# Fitting a nanobody to the GAB1 PH domain

A surface that mixes hydrocarbon with charge poses a chemical problem: a binder must cover the nonpolar groups without stripping water from charges it cannot pair. This site on the PH domain of human GRB2-associated-binding protein 1 (GAB1) is such a surface, with leucine, isoleucine and proline among acidic and basic residues.

Target sequence: EVVCSGWLRKSPPEKKLKRYAWKRRWFVLRSGRLTGDPDVLEYYKNDHAKKPIRIIDLNLCQQVDAGLTFNKKEFENSYIFDINTIDRIFYLVADSEEEMNKWVRCICDICG

Starting nanobody: EVQLLESGGGEVQPGGSLRLSCAASGFTVSSDNMSWYRQAPGKQREWVSVILPDGSTKYAESVKGRFTISRDNAKNTLYLQMSSLRAEDTAVYYCAKLQYYSDGLGRYYWGQGTLVTVKP

Modelled complex:
């Protein structure tokens, strides 16, 4: 059921604040394939939290992009990807290229 | 408590139309993402469509252009208008909402389903 988990930083909602406003969250990717439940990406305040801050329904996902074209210097050498859904875009930063590629692969495998 | 009750299923000829209803109680349909899923015999349940609180919609590619999700906030009811029905649309149709985690586990609430049969 848990396909992937780990720490990522995420952008603030909709306002697209400067990089320093990005929050570190514990992310958990859950597949419901075996149970018929929806596939979700959840995030928590930390890895001990009992309740997620948010559940992202991956049926709303339109696209996952890695290596975004951010033309701003503060994002150079950042391992950034996005999850584009019909209600908002989630911008996420991994700690390494390897972690970024893992997350993108895992999410794309679910989203199709 | 959250309850979802689907109705409107039945038999229809190919090319025909049906409208499914999902009467909701225990919450307001306009305040949550509301979805339709379907399950054909011997297959996994698959997502069909969603309507968001702001009225935005999304459809599975297999039904795009033929199905329309909508809601009536005064009746607290979700709808799925199906047209140009095909044999592969035969399935039990479920409405669903995602409940916020109360125990640390994610849950959708599901109705009992309503059967749609498209006869050859």
């Amino acid at each position: 059921e848990v396909v992937c988990s780990g720490w990522l930083r995420k952008s603030p909602p909709e306002k697209k604040l400067k990089r320093y406003a990005w929050k570190r969250r514990w992310f958990v990717l859950r597949s419901g394939r075996l149970t018929g439940d929806p596939d979700v990406l959840e995030y928590y305040k930390n890895d001990h939290a009992k309740k997620p801050i948010r559940i992202i329904d991956l049926n709303l996902c339109q696209q996952v992009d890695a290596g975004l074209t951010f033309n701003k210097k503060e994002f150079e050498n950042s391992y950034i990807f996005d999850i584009n859904t019909i209600d908002r875009i989630f911008y996420l930063v991994a700690d390494s290229e390897e972690e970024m590629n893992k997350w993108v692969r895992c999410i794309c495998d679910i989203c199709g | 408590e959250v309850q979802l009750l689907e109705s409107g299923g039945g038999e229809v000829q190919p090319g025909g139309s049906l409208r499914l209803s999902c009467a909701a109680s225990g919450f307001t349909v306009s305040s949550d993402n509301m979805s339709w899923y379907r399950q054909a015999p011997g297959k996994q349940r698959e997502w069909v469509s969603v309507i968001l609180p702001d009225g935005s919609t999304k459809y599975a590619e297999s039904v795009k252009g033929r199905f329309t999700i909508s809601r009536d906030n005064a009746k607290n009811t979700l709808y799925l208008q199906m047209s140009s029905l095909r044999a592969e649309d035969t399935a039990v149709y479920y409405c669903a909402k995602l409940q916020y985690y109360s125990d640390g586990l994610g849950r959708y609430y599901w109705g009992q389903g309503t059967l749609v049969t498209v006869k050859p």

Each mutant was made from the running best and compared with it. All structures and outcomes were computed, with each model judged at its interface, and none was measured. Numbering is sequential along each chain and follows no antibody scheme.

## CDR2 and the base of CDR3

The first mutant carried leucine in place of Thr57 and histidine in place of Lys58, both in the binder's CDR2. Their original contacts were unknown because the starting design could not be placed reliably on the target. The mutant scored below the start. Its placement was also uncertain, leaving no structural explanation.

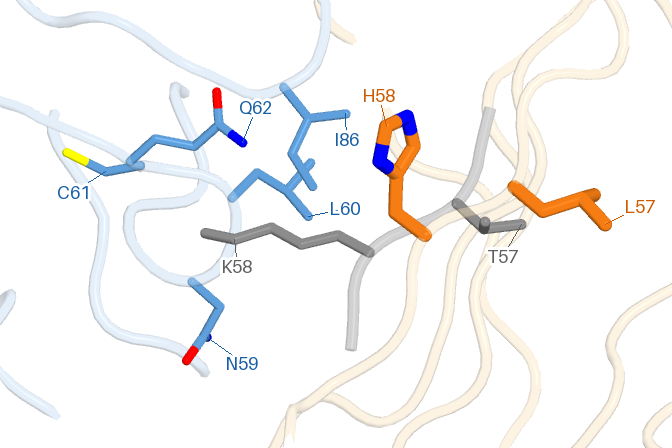
Leucine and histidine in place of binder Thr57 and Lys58, with old side chains gray, new ones orange and target residues, including Asn59, Leu60 and Ile86, blue. Only one of the repeated predictions is pictured each time, with dashes for its possible hydrogen bonds; the text counts only contacts that most of the models share.

Next came tryptophan in place of the binder's Leu98, a CDR3 residue whose partners were likewise undefined. Predicted affinity fell, and the start remained the running best. Without a dependable pose, the loss could not be traced to any contact.

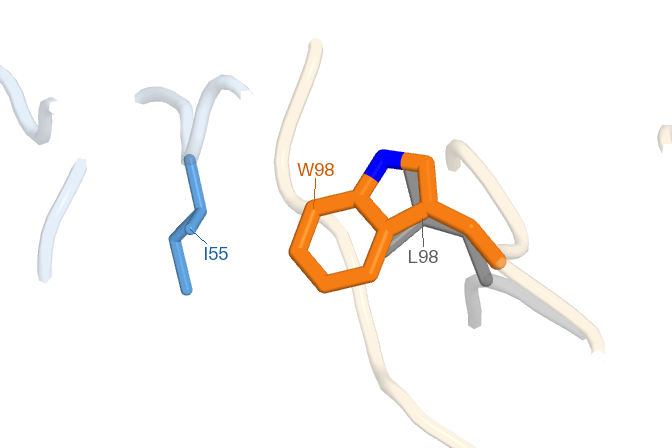
Tryptophan in place of binder Leu98 beside target Ile55, with the old binder laid onto the new pose.

Isoleucine was then put in place of Leu52 in CDR2, again with no contacts known beforehand. Predicted binding was far stronger, and this mutant became the running best. The nanobody now took a defined position, with its Ile52 against target Ile86 and Asp87. Leucine and isoleucine are isomers, so the gain probably came from shape: branching nearer the backbone may have suited this target loop.

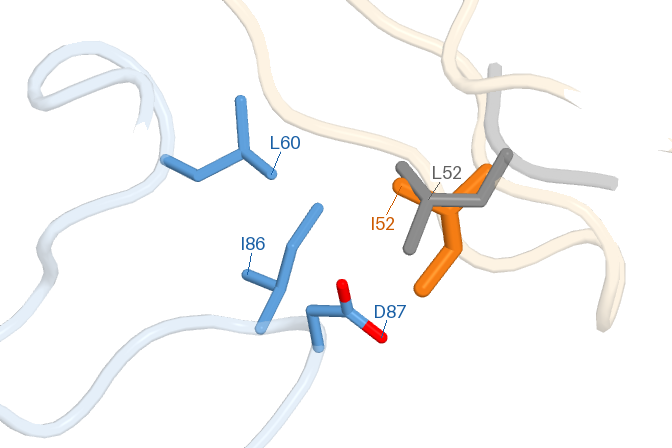
Isoleucine in place of binder Leu52, with target Leu60, Ile86 and Asp87.

## The middle of CDR3

One mutant combined asparagine in place of binder Tyr101 with tyrosine in place of Ser102. The old residues grazed target Pro52 and Lys50, respectively. Predicted affinity hardly moved, and the pair was not kept. Asn101 brushed target Pro52 and Ile53, and Tyr102 brushed Lys51 and Pro52, apparently trading one set of marginal contacts for another.

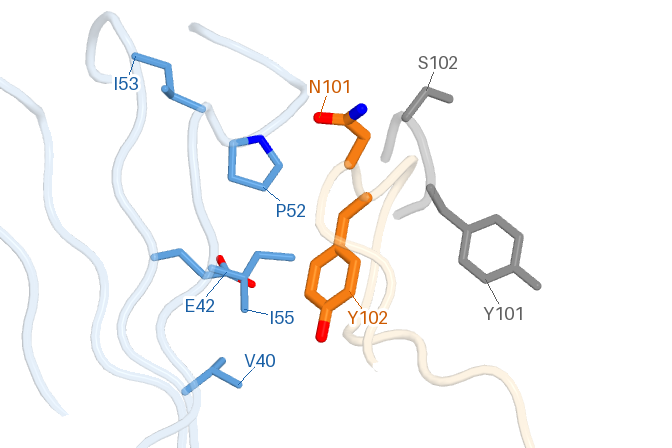
Asparagine and tyrosine in place of binder Tyr101 and Ser102 near target Pro52 and Ile53, with the old binder laid onto the new pose.

Histidine was tried in place of binder Gly104, which lightly touched target Arg30, Tyr44 and Lys50. The mutant scored about level with the running best, so glycine stayed. Histidine found no lasting partner, suggesting that this position contributed little.

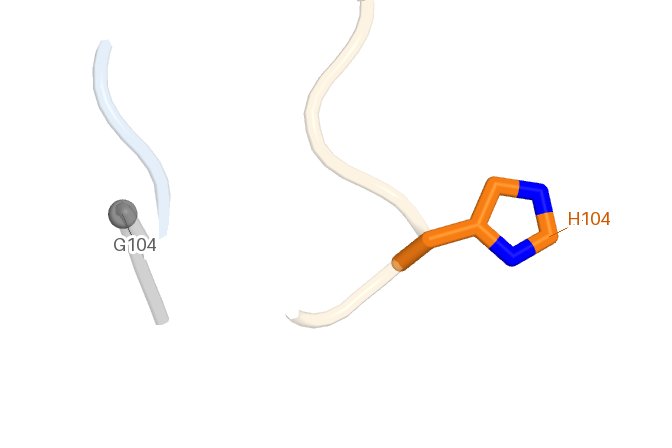
Histidine in place of binder Gly104, with the old binder laid onto the new pose.

## Around target Asp57 and Leu60

Methionine in place of Ser35 in CDR1 came with tryptophan in place of Tyr108 in CDR3. The serine just reached target Asp57, while the tyrosine hydrogen-bonded to it and rested on target Pro38. The modelled interface deteriorated. Met35 still made only slight contact, and Trp108 lay against Pro38 and Asp57 without the hydrogen bond. The pose shifted: binder Ser56 replaced Lys58 against target Ile86, and binder Tyr100 gained contacts with target Arg54 and the Ile55 backbone. Neither mutation could be blamed alone.

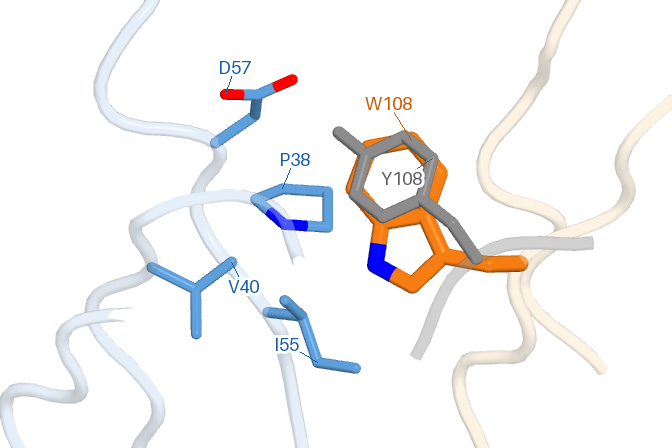
Tryptophan in place of binder Tyr108, with target Pro38, Val40, Ile55 and Asp57.

The next mutation put leucine in place of Val50, a CDR2 residue seated against target Leu60. This mutant was predicted to bind more weakly. Leu50 reached target Asn59 as well as Leu60, so the longer side chain may have crowded a space that valine already filled.

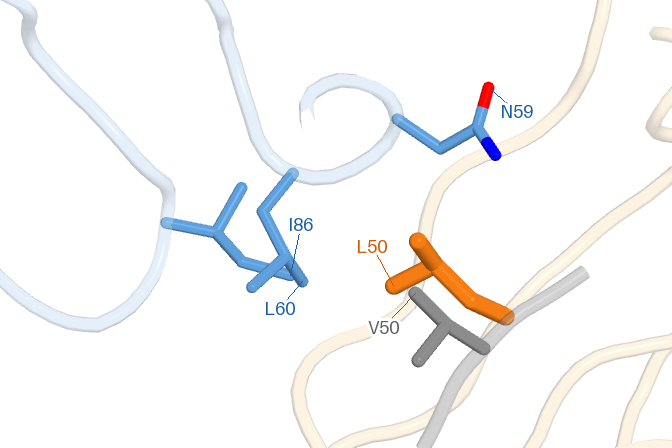
Leucine in place of binder Val50, with target Asn59, Leu60 and Ile86.

## CDR3 along target Pro52 to Ile55

Glutamate in place of binder Tyr100 was paired with methionine in place of Ser102. The tyrosine had skimmed target Lys51, Pro52 and Ile55, and the serine target Lys50. Predicted binding was essentially unchanged, and the running best stood. Glu100 kept only a faint contact with Ile55, while Met102 settled against Pro52, so small losses and gains may have cancelled.

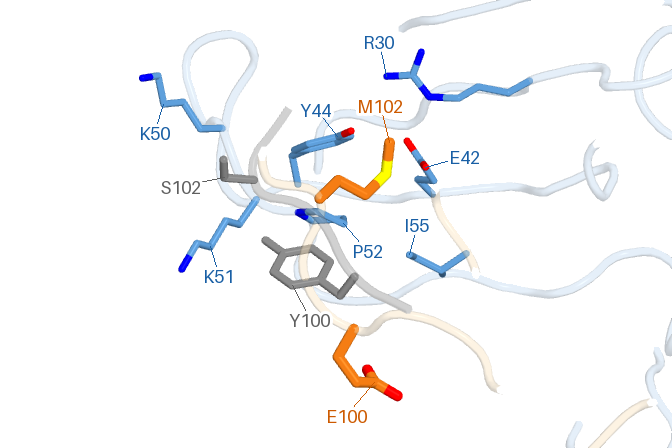
Glutamate and methionine in place of binder Tyr100 and Ser102, with target residues including Lys50, Lys51, Pro52 and Ile55.

Glutamate was also tried in place of binder Leu98, which in the running best lay against target Ile55. Predicted affinity fell. Glu98 lost that packing and sat near target Asp57, probably exchanging a nonpolar contact for repulsion between negative charges.

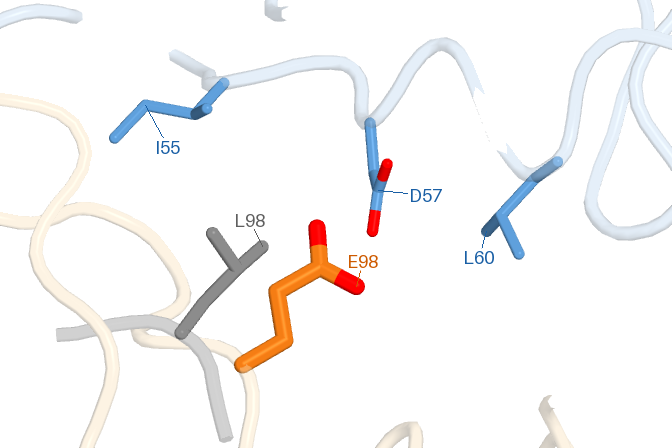
Glutamate in place of binder Leu98, with target Ile55, Asp57 and Leu60.

Serine went in place of binder Leu105, which had no consistent contact with the target. The modelled interface improved, and Ser105 joined Ile52 in the running best. The serine only grazed target Pro52, but the pose shifted. Binder Tyr100 now packed against target Arg54 and hydrogen-bonded to the Ile55 backbone, while binder Tyr108 reached target Val40. The benefit was probably indirect, arising from a better seating of the loop.

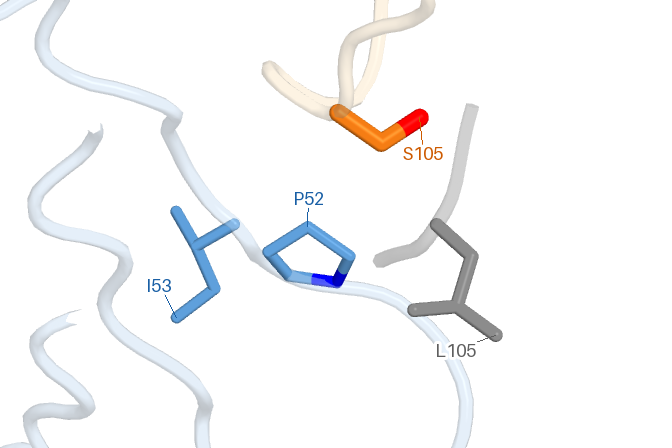
Serine in place of binder Leu105 near target Pro52 and Ile53, with the old binder laid onto the new pose.

## The target's Ile86 loop and the binder's CDR3

Another mutant had serine in place of Asn33 in CDR1 and leucine in place of Ile52 in CDR2. The asparagine had hydrogen-bonded to target Asp87, and the isoleucine had contacted both Ile86 and Asp87. Predicted binding was far weaker. No reliable pose remained, consistent with the earlier behaviour of Leu52, although the share due to Ser33 could not be separated.

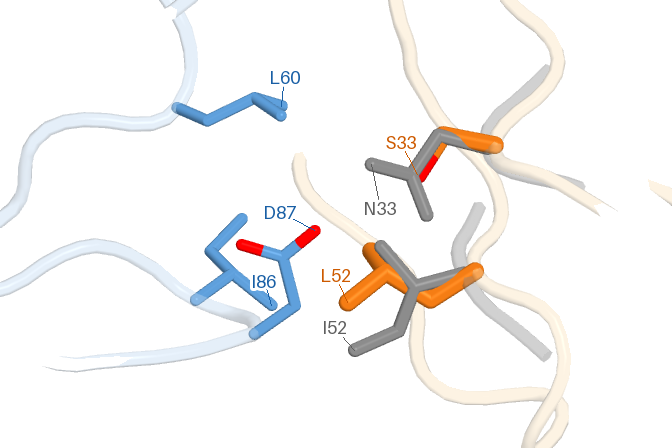
Serine and leucine in place of binder Asn33 and Ile52, with target Leu60, Ile86 and Asp87.

Threonine was put in place of binder Asp103, which had no stable partner on the target. The mutant scored below the running best. Thr103 had no partner either, but binder Gln44 lost its packing with target Leu34, and binder Tyr100 its hydrogen bond to target Ile55. An altered loop conformation was a possible cause; local contacts offered no explanation.

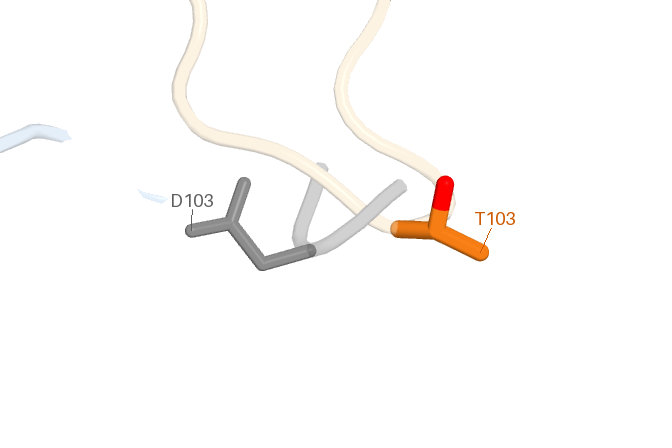
Threonine in place of binder Asp103.

Serine was tested in place of binder Ile52, the neighbour of target Ile86 and Asp87. Predicted affinity dropped. Ser52 retained only the Ile86 contact, and new packing by binder Asn33, Val50 and Lys58 did not compensate. Serine was probably too small to cover the loop, whereas leucine seemed to have the bulk without the shape.

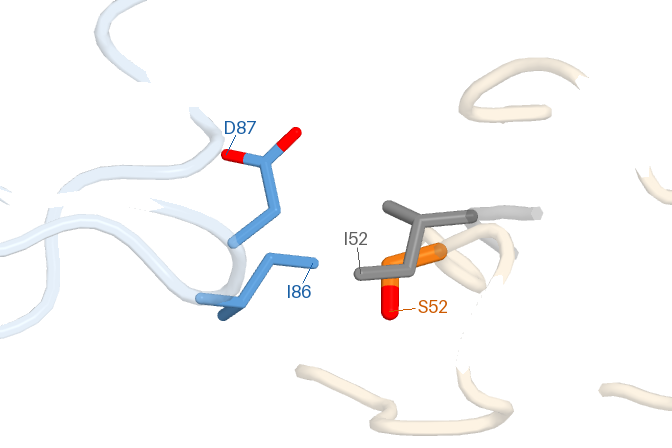
Serine in place of binder Ile52, with target Ile86 and Asp87.

## CDR3 over target Ile55 and Pro38

Alanine went in place of binder Leu98, which still rested on target Ile55. The modelled interface deteriorated sharply. Ala98 made no steady contact, and binder Tyr100 and Tyr108 lost their packing with target Arg54 and Val40, respectively. Leucine therefore appeared to support the surrounding loop as well as covering Ile55.

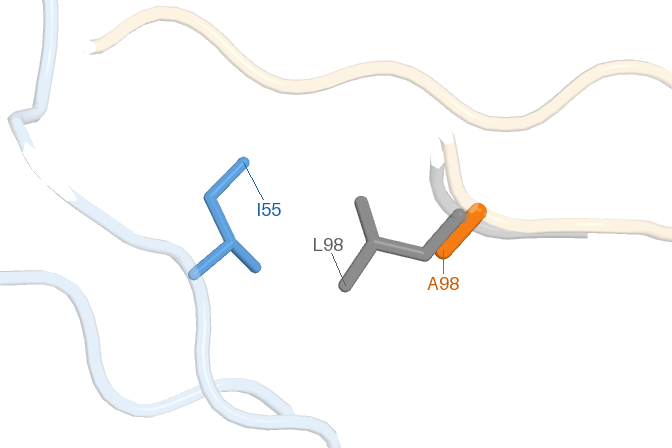
Alanine in place of binder Leu98, with target Ile55.

Aspartate in place of binder Gly106 was combined with phenylalanine in place of Tyr108. The glycine scarcely reached target Ile55; the tyrosine covered target Pro38 and Val40 and hydrogen-bonded to Asp57. Predicted affinity rose, and both mutations entered the running best.

Asp106 packed against target Arg54 and Ile55, forming a salt bridge with the former and a hydrogen bond to the latter's backbone. Binder Tyr100 lost its own bond to that backbone, while the backbone of binder Tyr101 gained one to Arg54. Phe108 preserved the ring contacts but lacked the hydroxyl that had bonded to Asp57. The new charge pair was a plausible source of the gain, but neither mutation was tested alone.

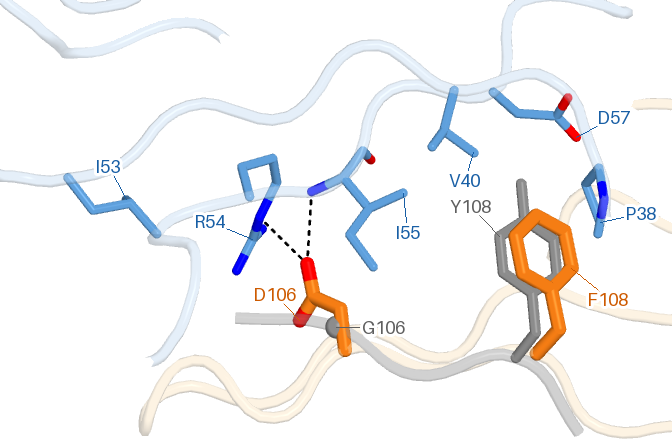
Aspartate and phenylalanine in place of binder Gly106 and Tyr108, with target residues including Pro38, Val40, Arg54, Ile55 and Asp57.

## Beside target Ile86 and Leu60

Valine was tried in place of binder Thr57, which lightly touched target Ile86. Predicted binding stayed about the same, and threonine was retained. Val57 had no persistent contact, as might be expected at the rim of the interface.

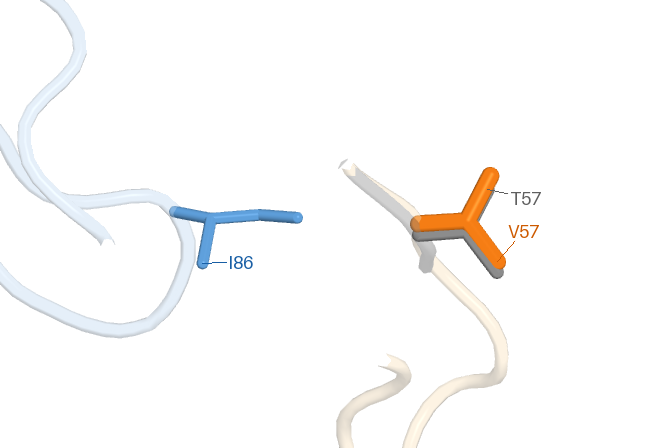
Valine in place of binder Thr57, with target Ile86.

Glutamate in place of binder Val50 came with arginine in place of Asp103. The valine lay against target Leu60, and the aspartate now grazed target Lys51. The mutant was predicted to bind more weakly. Glu50 still met Leu60 but brought its negative charge near target Asp57, while Arg103 found no steady partner. Binder Arg45 gained a salt bridge to target Asp37, but binder Asn33, Leu98 and Tyr101 lost their respective interactions with target Asp87, Ile55 and Arg54. Repulsion may have disturbed the interface, although Arg103 could also have contributed.

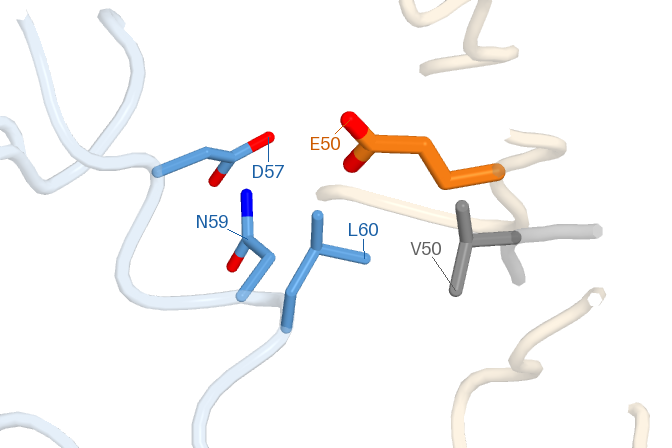
Glutamate in place of binder Val50, with target Asp57, Asn59 and Leu60.

## The whole interface

The best design overall carried Ile52, Ser105, Asp106 and Phe108. It scored far above the start, and its interface was predicted with confidence.

Final nanobody: EVQLLESGGGEVQPGGSLRLSCAASGFTVSSDNMSWYRQAPGKQREWVSVIIPDGSTKYAESVKGRFTISRDNAKNTLYLQMSSLRAEDTAVYYCAKLQYYSDGSDRFYWGQGTLVTVKP

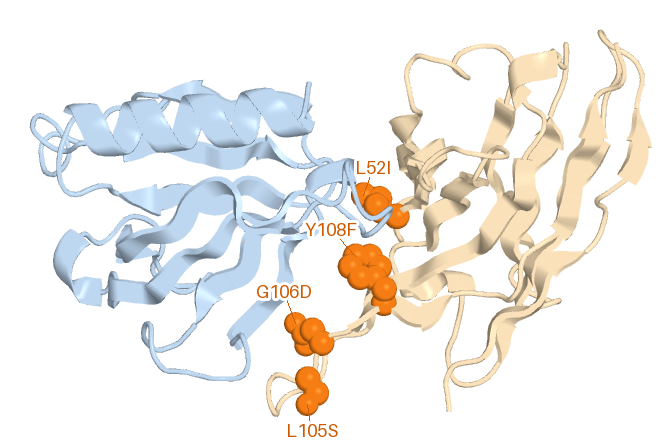
The final complex, with the target pale blue, the binder pale orange and side chains that differ from the start as orange spheres.

The predictions favored nonpolar side chains of closely matched size and shape: binder Ile52 against target Ile86 and Asp87, Val50 against target Leu60, Leu98 against target Ile55, and a phenylalanine or tyrosine ring at 108 over target Pro38 and Val40. The binder's framework extended this surface, with Tyr37, Trp47 and Trp110 around target Pro38 and Asn59, and Gln44 and Arg45 bonding to the target backbone at Leu34 and Gly36.

The favored polar groups had complementary partners. Binder Asn33 met target Asp87, Lys58 met the target backbone at Asn59 and Cys61, and Asp106 paired with target Arg54, which binder Tyr100 also contacted. At binder position 105, serine was preferred to leucine. The models disfavored acidic residues at binder positions 50 and 98, near target Asp57, along with extra bulk at 50, alanine or tryptophan at 98, leucine or serine at 52, and threonine at 103.